A binder for this site on a type II toxin-antitoxin system RelE/ParE family toxin from Pseudomonadota faces two kinds of chemistry side by side. A helix offers aliphatic side chains mixed with lysine and histidine, while the neighbouring strand offers backbone hydrogen-bonding groups flanked by acidic residues. The binder examined here is a nanobody. All structures and outcomes below are computed, and none has been tested in the laboratory.

The target sequence is: MNAQHAHKLKLILSAMHVAEQADDLRAPASWRLHTLSGRYVGYWSLTVNGNWRVIFKFVGNDIELVDYLDYH

The starting nanobody is: QVQLQESGGGLVQAGGSLRLSCAASERIGDNYILGWFRQGPGKEREFAAAITQLGGVTYYADSVKGRFTISRDNDKNTVYLQMNSLKPDDTAVYYCAAGRLFLGKNFGGPEKFDYWGQGTQVTVSS

The two are predicted to dock like this:
């Protein structure tokens, strides 16, 4: 993982650590926060860089990081 | 099955330093966090420090912040805890743990960690 990805991930994870609801993660717009559908109903996605996504869900007051993947 | 093995514990005088190591038997996935819990005599197991696999982001309990540094060597599947300026209150069994990353207080608590080492004793004398 390169340094640019590590820096962006630190910002995203720090924001998730203090988030209480999805609206807390809508800025910056470049994260392209959105829900997923189909077999991933209940999951959310954020864009880290390029096609790389962080997939997560809320578990009570916490966020569970589910996956980090290259989406094409 | 991931197995975790701690090493580096021992007896040290107050003000001294120790470095703990935690070797994992295989690479742990990117959605995991590795870290250290500790349990002092008559106390509950408490969070000390952690580092995420994804991004290498570090977290510390207030009681150790500034004195302890967590780091990792991904090529060796190993996490380190450098403990400086040790105090008698740091006396505890230190457990290495790994679990899925939950972003919240104490990472959802010890019950959210799937893998645990056997623990290594750290004793700080006055």
């Amino acid at each position: 993982m390169n340094a640019q990805h590590a820096h962006k991930l630190k910002l995203i994870l720090s924001a998730m650590h203090v988030a209480e609801q999805a609206d807390d993660l809508r800025a910056p717009a470049s994260w392209r926060l959105h829900t997923l559908s189909g077999r991933y109903v209940g999951y959310w996605s954020l864009t880290v860089n390029g096609n790389w996504r962080v997939i997560f869900k809320f578990v009570g007051n916490d966020i569970e990081l589910v996956d980090y993947l290259d989406y094409h | 099955q991931v197995q975790l093995q701690e090493s580096g514990g021992g007896l040290v005088q107050a003000g001294g330093s120790l470095r703990l190591s935690c070797a994992a038997s295989e690479r742990i996935g990117d959605n995991y966090i590795l870290g250290w819990f500790r349990q002092g005599p008559g106390k509950e197991r408490e969070f000390a420090a952690a580092i995420t696999q994804l991004g290498g982001v570090t977290y510390y309990a207030d009681s150790v912040k500034g004195r302890f540094t967590i780091s990792r060597d991904n090529d060796k599947n190993t996490v380190y805890l450098q403990m400086n300026s040790l105090k008698p209150d740091d006396t505890a069994v230190y457990y290495c743990a790994a679990g899925r990353l939950f972003l919240g207080k104490n990472f959802g608590g010890p019950e959210k960690f799937d893998y645990w080492g056997q623990g290594t004793q750290v004793t700080v004398s006055s």

Numbering is sequential along each chain and follows no antibody scheme. In the starting model, the binder's CDR2 rests on the target helix around L9 to H17, its CDR3 runs along the strand at I63 to L65, and its CDR1 residue N31 hydrogen-bonds to the backbone of target V66. Every mutation is in the binder, and each mutant is compared with the baseline, the best design up to that point.

It seems that G55S+R100Y, when placed in the baseline, is unfavorable to predicted binding. G55 in CDR2 grazes target M1, A6 and L9, and R100 in CDR3 forms a salt bridge with target E64. Tyrosine cannot supply that charge, but the mutant has no reliable pose and neither mutation can be blamed alone.

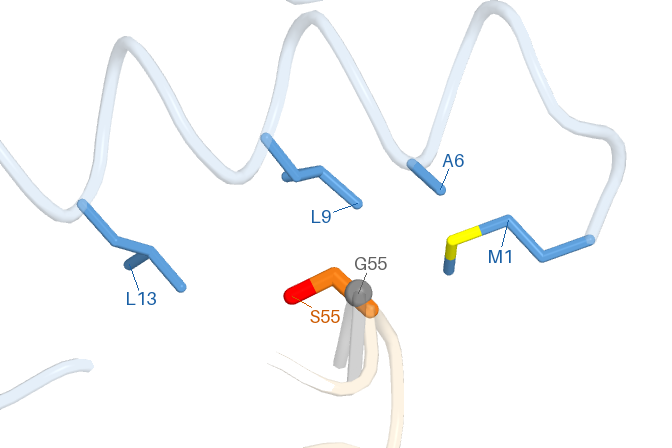
G55S laid onto the baseline pose near target M1, A6, L9 and L13, with the old side chain gray, the new one orange and the target's residues blue. Dashes in these pictures mark polar contacts in a single prediction; a bond that most other predictions lack is treated as absent in the text.

The mutant R100S+L103Q shows a loss in computed affinity and cannot be placed with confidence. It gives up the same salt bridge and also alters CDR3 residue L103, which packs against target L13 and M16 while pairing its backbone with target I63. A polar amide probably suits that nonpolar patch poorly.

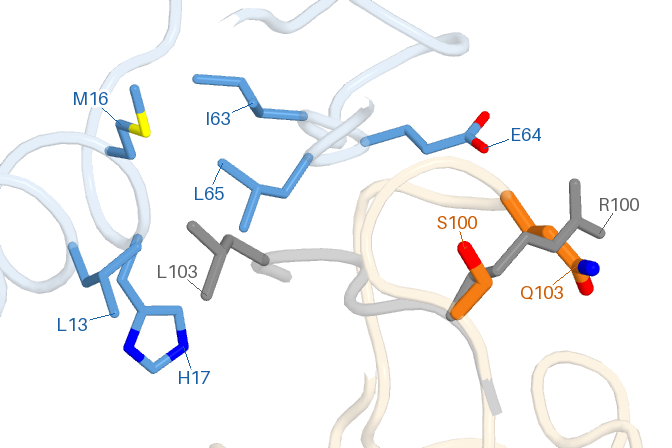
R100S+L103Q laid onto the baseline pose beside target L13, M16, I63 and E64.

If the binder takes on L101A+G104D, its engagement is expected to be impaired, and its pose becomes uncertain. In CDR3, L101 meets target L65 through both backbone and side chain, and G104 lies lightly against target H17 and D62. Alanine offers less packing surface, while aspartate may be repelled by D62.

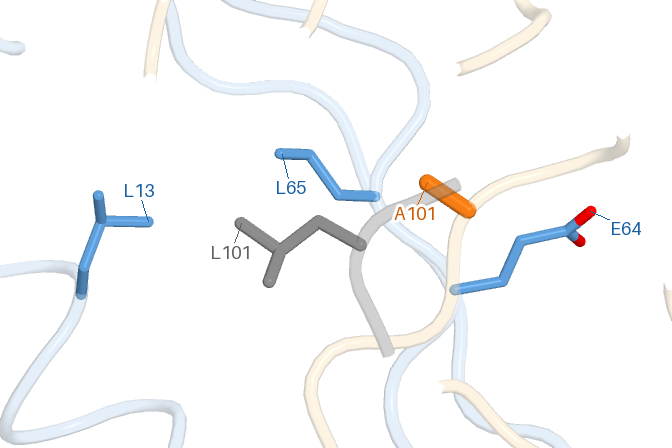
L101A with target L13, E64 and L65.

The binder is next changed by V57S+L101Y+L103I, and what follows is weaker predicted binding with no settled pose. V57 in CDR2 ordinarily lies on target K10 and L13. Serine shrinks that nonpolar contact just as both strand-pairing leucines change shape, so the causes cannot be separated.

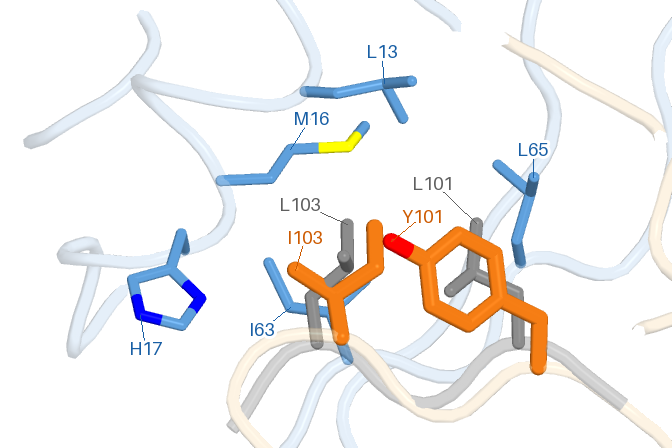
L101Y and L103I with target L13, M16, I63 and L65.

The computed verdict on T52D is reduced binding. T52 in CDR2 only brushes target L13. No dependable model of the new contacts emerges, but a carboxylate beside a leucine would plausibly lose hydration without gaining a partner.

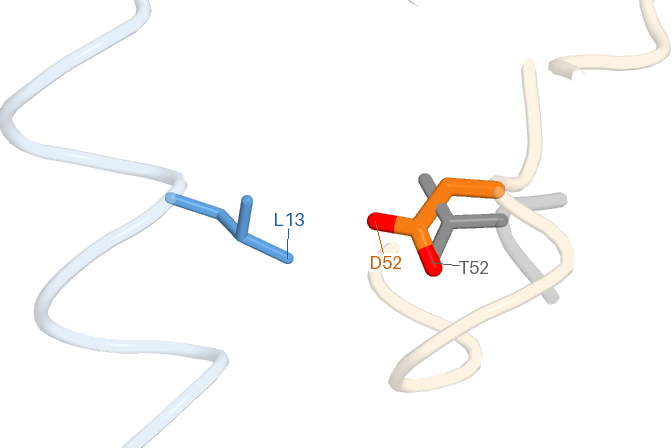
T52D beside target L13.

G104E appears unfavorable to modelled binding and leaves the pose unresolved. Here the glycine near target H17 and D62 is replaced by itself. Repulsion from D62 is one possible cause, and a lack of room for a side chain is another.

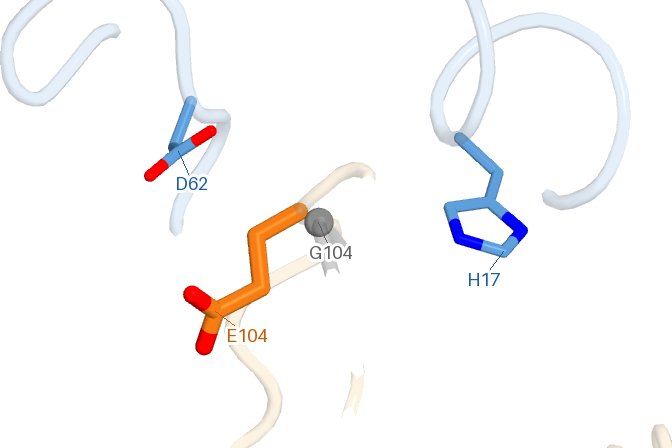
G104E with target H17 and D62.

F107M brings a gain in predicted affinity and becomes the baseline. F107 in CDR3 has no persistent contact with the target, whereas methionine packs against target H17. The binder's K105 and N106 also gain backbone hydrogen bonds to target D62, and its L54 reaches target L65. The flexible side chain may let the loop settle closer than the rigid ring allows.

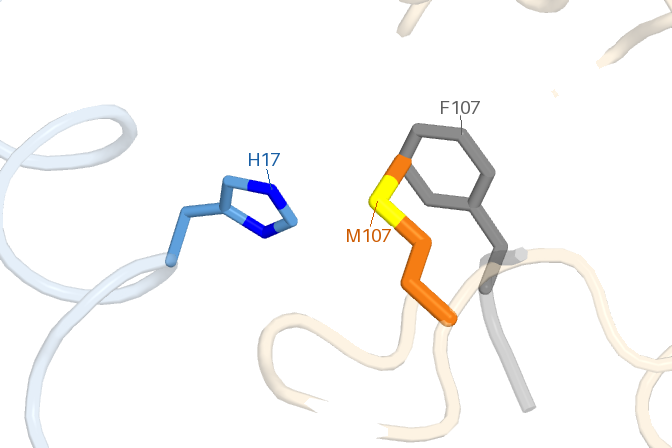
F107M beside target H17.

With L54V+L101D+F102L, engagement is expected to be severely impaired, and no credible pose remains. In the baseline, CDR2 residue L54 covers target L9, L65 and Y68, L101 touches target L13 and L65, and CDR3 residue F102 lies on target V59 and E64. Two of these side chains shrink and the other brings charge to a nonpolar surface, any of which could contribute.

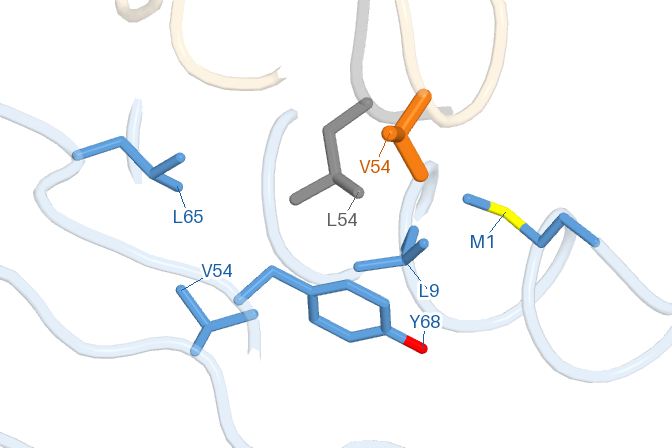
The binder's L54V laid onto the baseline pose among target M1, L9, L65 and Y68.

The change Y59W+G104D is followed by a large fall in predicted binding and an indeterminate pose. Y59 in CDR2 packs against target H17, to which the backbone of G104 now hydrogen-bonds. The larger indole or the added carboxylate could disturb this shared arrangement around the histidine.

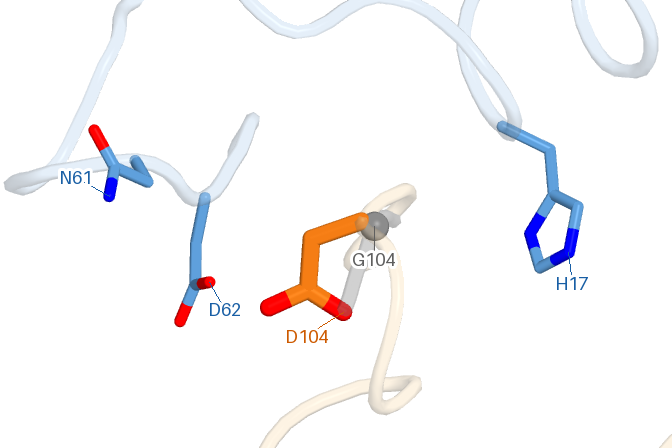
G104D with target H17, N61 and D62.

For E111S, the modelled verdict is reduced binding, without a trustworthy pose. E111 in CDR3 has no lasting contact with the target, so the contacts do not explain the loss.

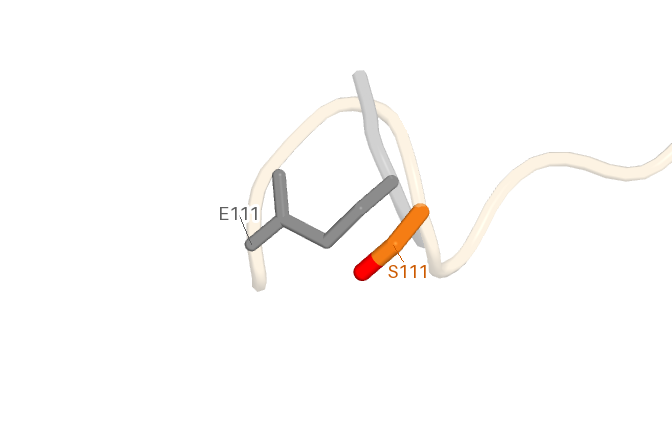
E111S, with no target residue close enough to be drawn.

G55Y+L103N seems strongly unfavorable to predicted binding, and the model cannot position the mutant reliably. G55 skims target M1, L9 and K10, where a tyrosine may not fit. Asparagine meanwhile replaces the leucine that now covers target L13, M16 and H17.

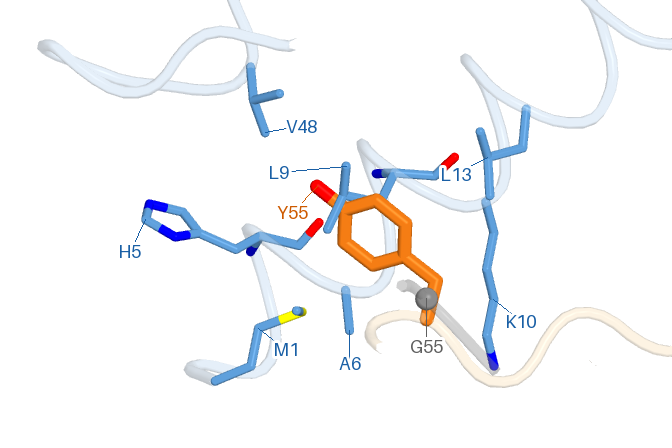
G55Y laid onto the baseline pose near target M1, A6, L9, K10 and L13.

L103A gives a loss in computed affinity and no well-defined pose. This mutant isolates the leucine. Alanine could still, in principle, pair its backbone with target I63, so the loss suggests that side-chain packing on target L13, M16 and H17 matters in its own right.

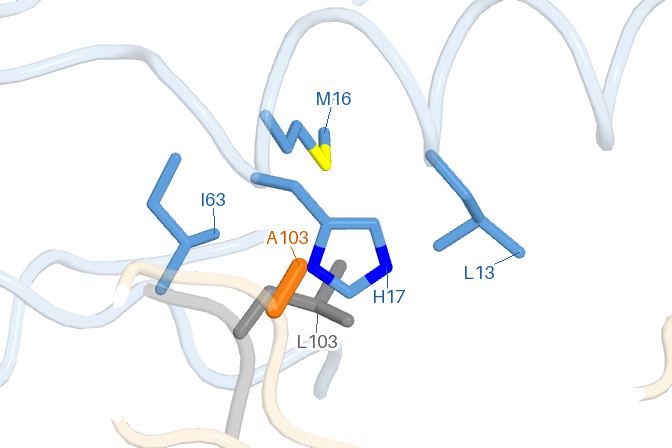
L103A with target L13, M16, H17 and I63.

If the binder takes on G109L+E111S, its engagement is predicted to be enhanced, and both mutations are carried forward. Neither CDR3 position contacts the target steadily before or after, and the binder's N106 even loses its backbone hydrogen bond to target D62. Because E111S alone fares worse in the same baseline, G109L appears to make the difference, at least alongside serine. The contacts offer no explanation, although replacing a glycine might restrain the loop.

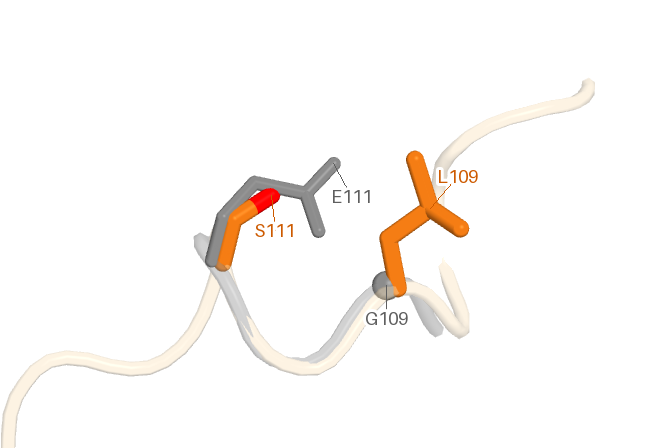
G109L+E111S, with no target residue within drawing distance.

The binder is then changed by G55L+L101P, and modelled binding is greatly impaired, with the pose left in doubt. Proline lacks the amide hydrogen used in strand pairing and could break the backbone link from L101 to target L65. Leucine may also crowd target M1, A6, L9 and K10, which G55 only grazes.

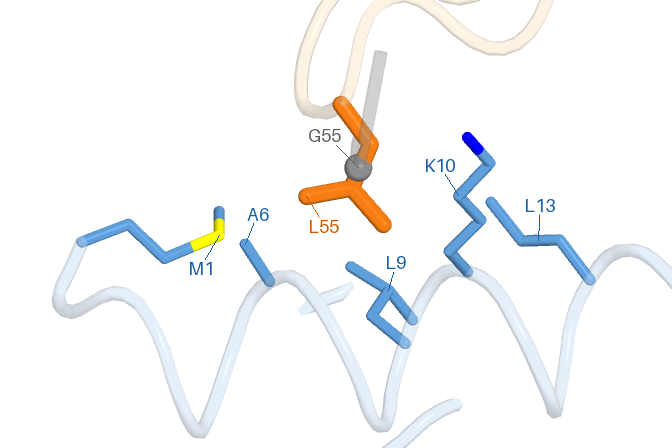
G55L among target M1, A6, L9, K10 and L13.

The verdict on L101M is essentially unchanged predicted binding, so the baseline keeps its leucine. Methionine preserves the backbone hydrogen bonding and packing with target L65 and also reaches target L13. A flexible nonpolar chain of similar size seems to serve about equally well.

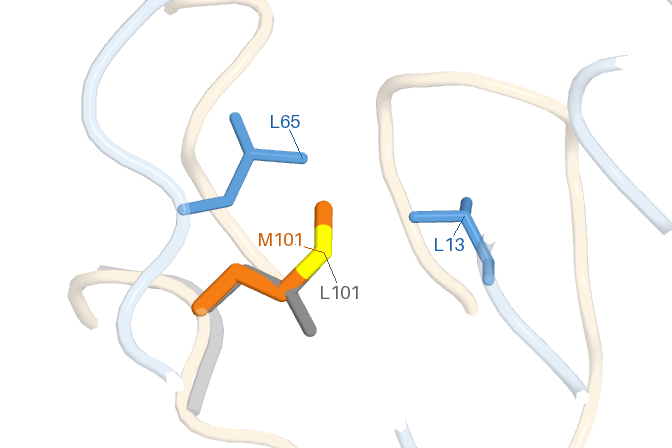
L101M with target L13 and L65.

G55A seems favorable to computed binding and joins the baseline. Glycine's glancing contacts with target M1, A6, L9 and K10 give way to packing against L9, although the binder's L54 loses touch with target L65. A methyl group probably fills a small nonpolar gap. Serine, tyrosine and leucine may be too polar or too large for it, but each appears only with another mutation.

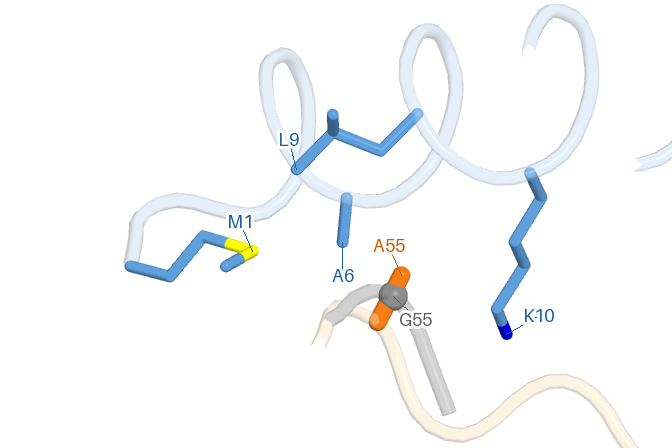
G55A with target M1, A6, L9 and K10.

G104L produces a large loss in predicted affinity, and no convincing pose is found. The glycine it replaces hydrogen-bonds through its backbone to target H17. Since an uncharged residue fares badly here as the acidic ones do, limited space or a need for glycine's backbone freedom is a likelier common cause than charge.

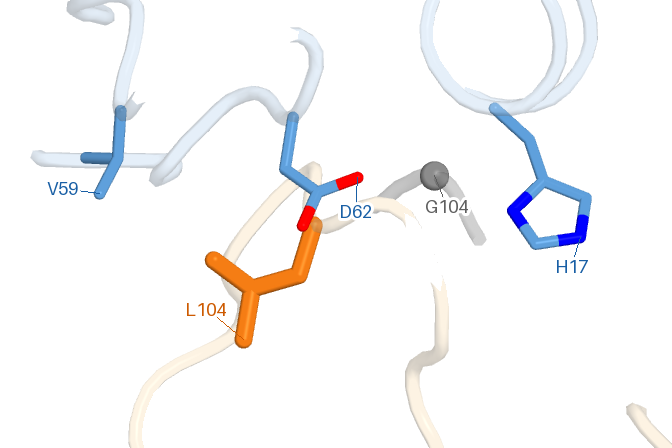
G104L laid onto the baseline pose near target H17, V59 and D62.

With F102Y+K112R+D114A, engagement is expected to be enhanced, and all three CDR3 mutations are kept. Tyrosine retains the ring's packing on target V59 and E64 and adds a hydrogen bond to E64. R112 forms a salt bridge with target D62, where lysine has no steady contact, while position 114 stays out of contact. The binder's N31 loses packing on target V66, and its N106 gives up packing and a hydrogen bond with target D62. The new polar pairings plausibly outweigh these losses, though no mutation is tested alone.

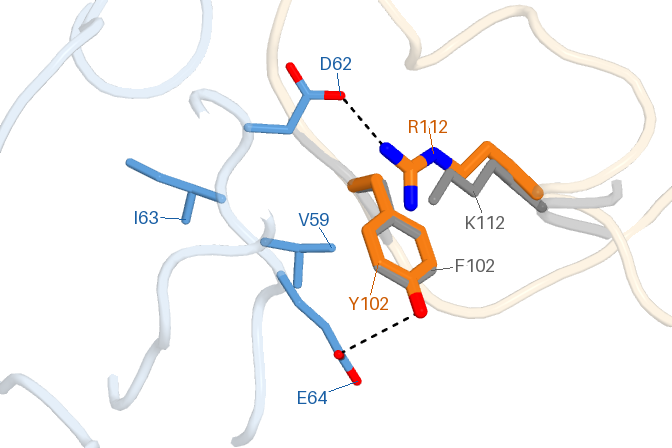
F102Y and K112R with target V59, D62, I63 and E64.

This last mutant, G55A+F102Y+F107M+G109L+E111S+K112R+D114A relative to the start, is the best design overall, with a confidently modelled interface and far better predicted binding than the starting nanobody.

Its sequence is: QVQLQESGGGLVQAGGSLRLSCAASERIGDNYILGWFRQGPGKEREFAAAITQLAGVTYYADSVKGRFTISRDNDKNTVYLQMNSLKPDDTAVYYCAAGRLYLGKNMGLPSRFAYWGQGTQVTVSS

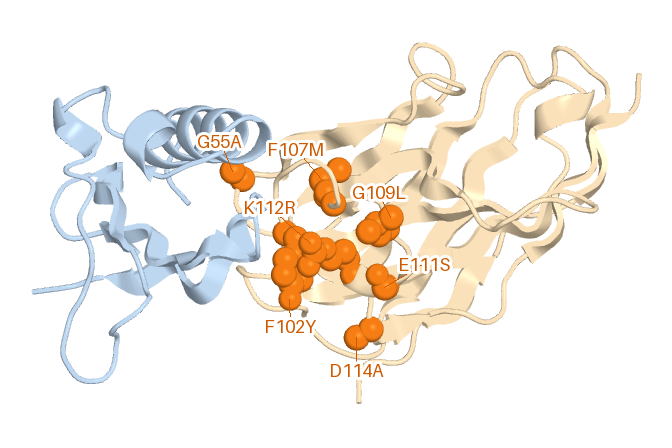
The whole final complex, with the target pale blue, the binder pale orange and the side chains that differ from the start as orange spheres.

Against this target, the predictions favor a CDR3 that pairs its backbone with the strand and lays nonpolar side chains across the helix. In the binder, that means leucine or methionine at 101 against target L65, leucine at 103 over target L13 and M16, and glycine at 104 and methionine at 107 beside target H17. CDR2 covers more of the helix with T52, L54, V57, Y59 and a small alanine at 55. At the acidic edge, the favored design sets R100 and Y102 against target E64, and R112 and the backbones of K105 and N106 against target D62, though these contributions are not individually established.

The predictions disfavor replacing the binder's G104, shortening L103 or putting an acid at 52. Less certainly, because these changes come in combinations, they also disfavor bulk at 55, charge or proline at 101, polar residues at 103 and removal of R100.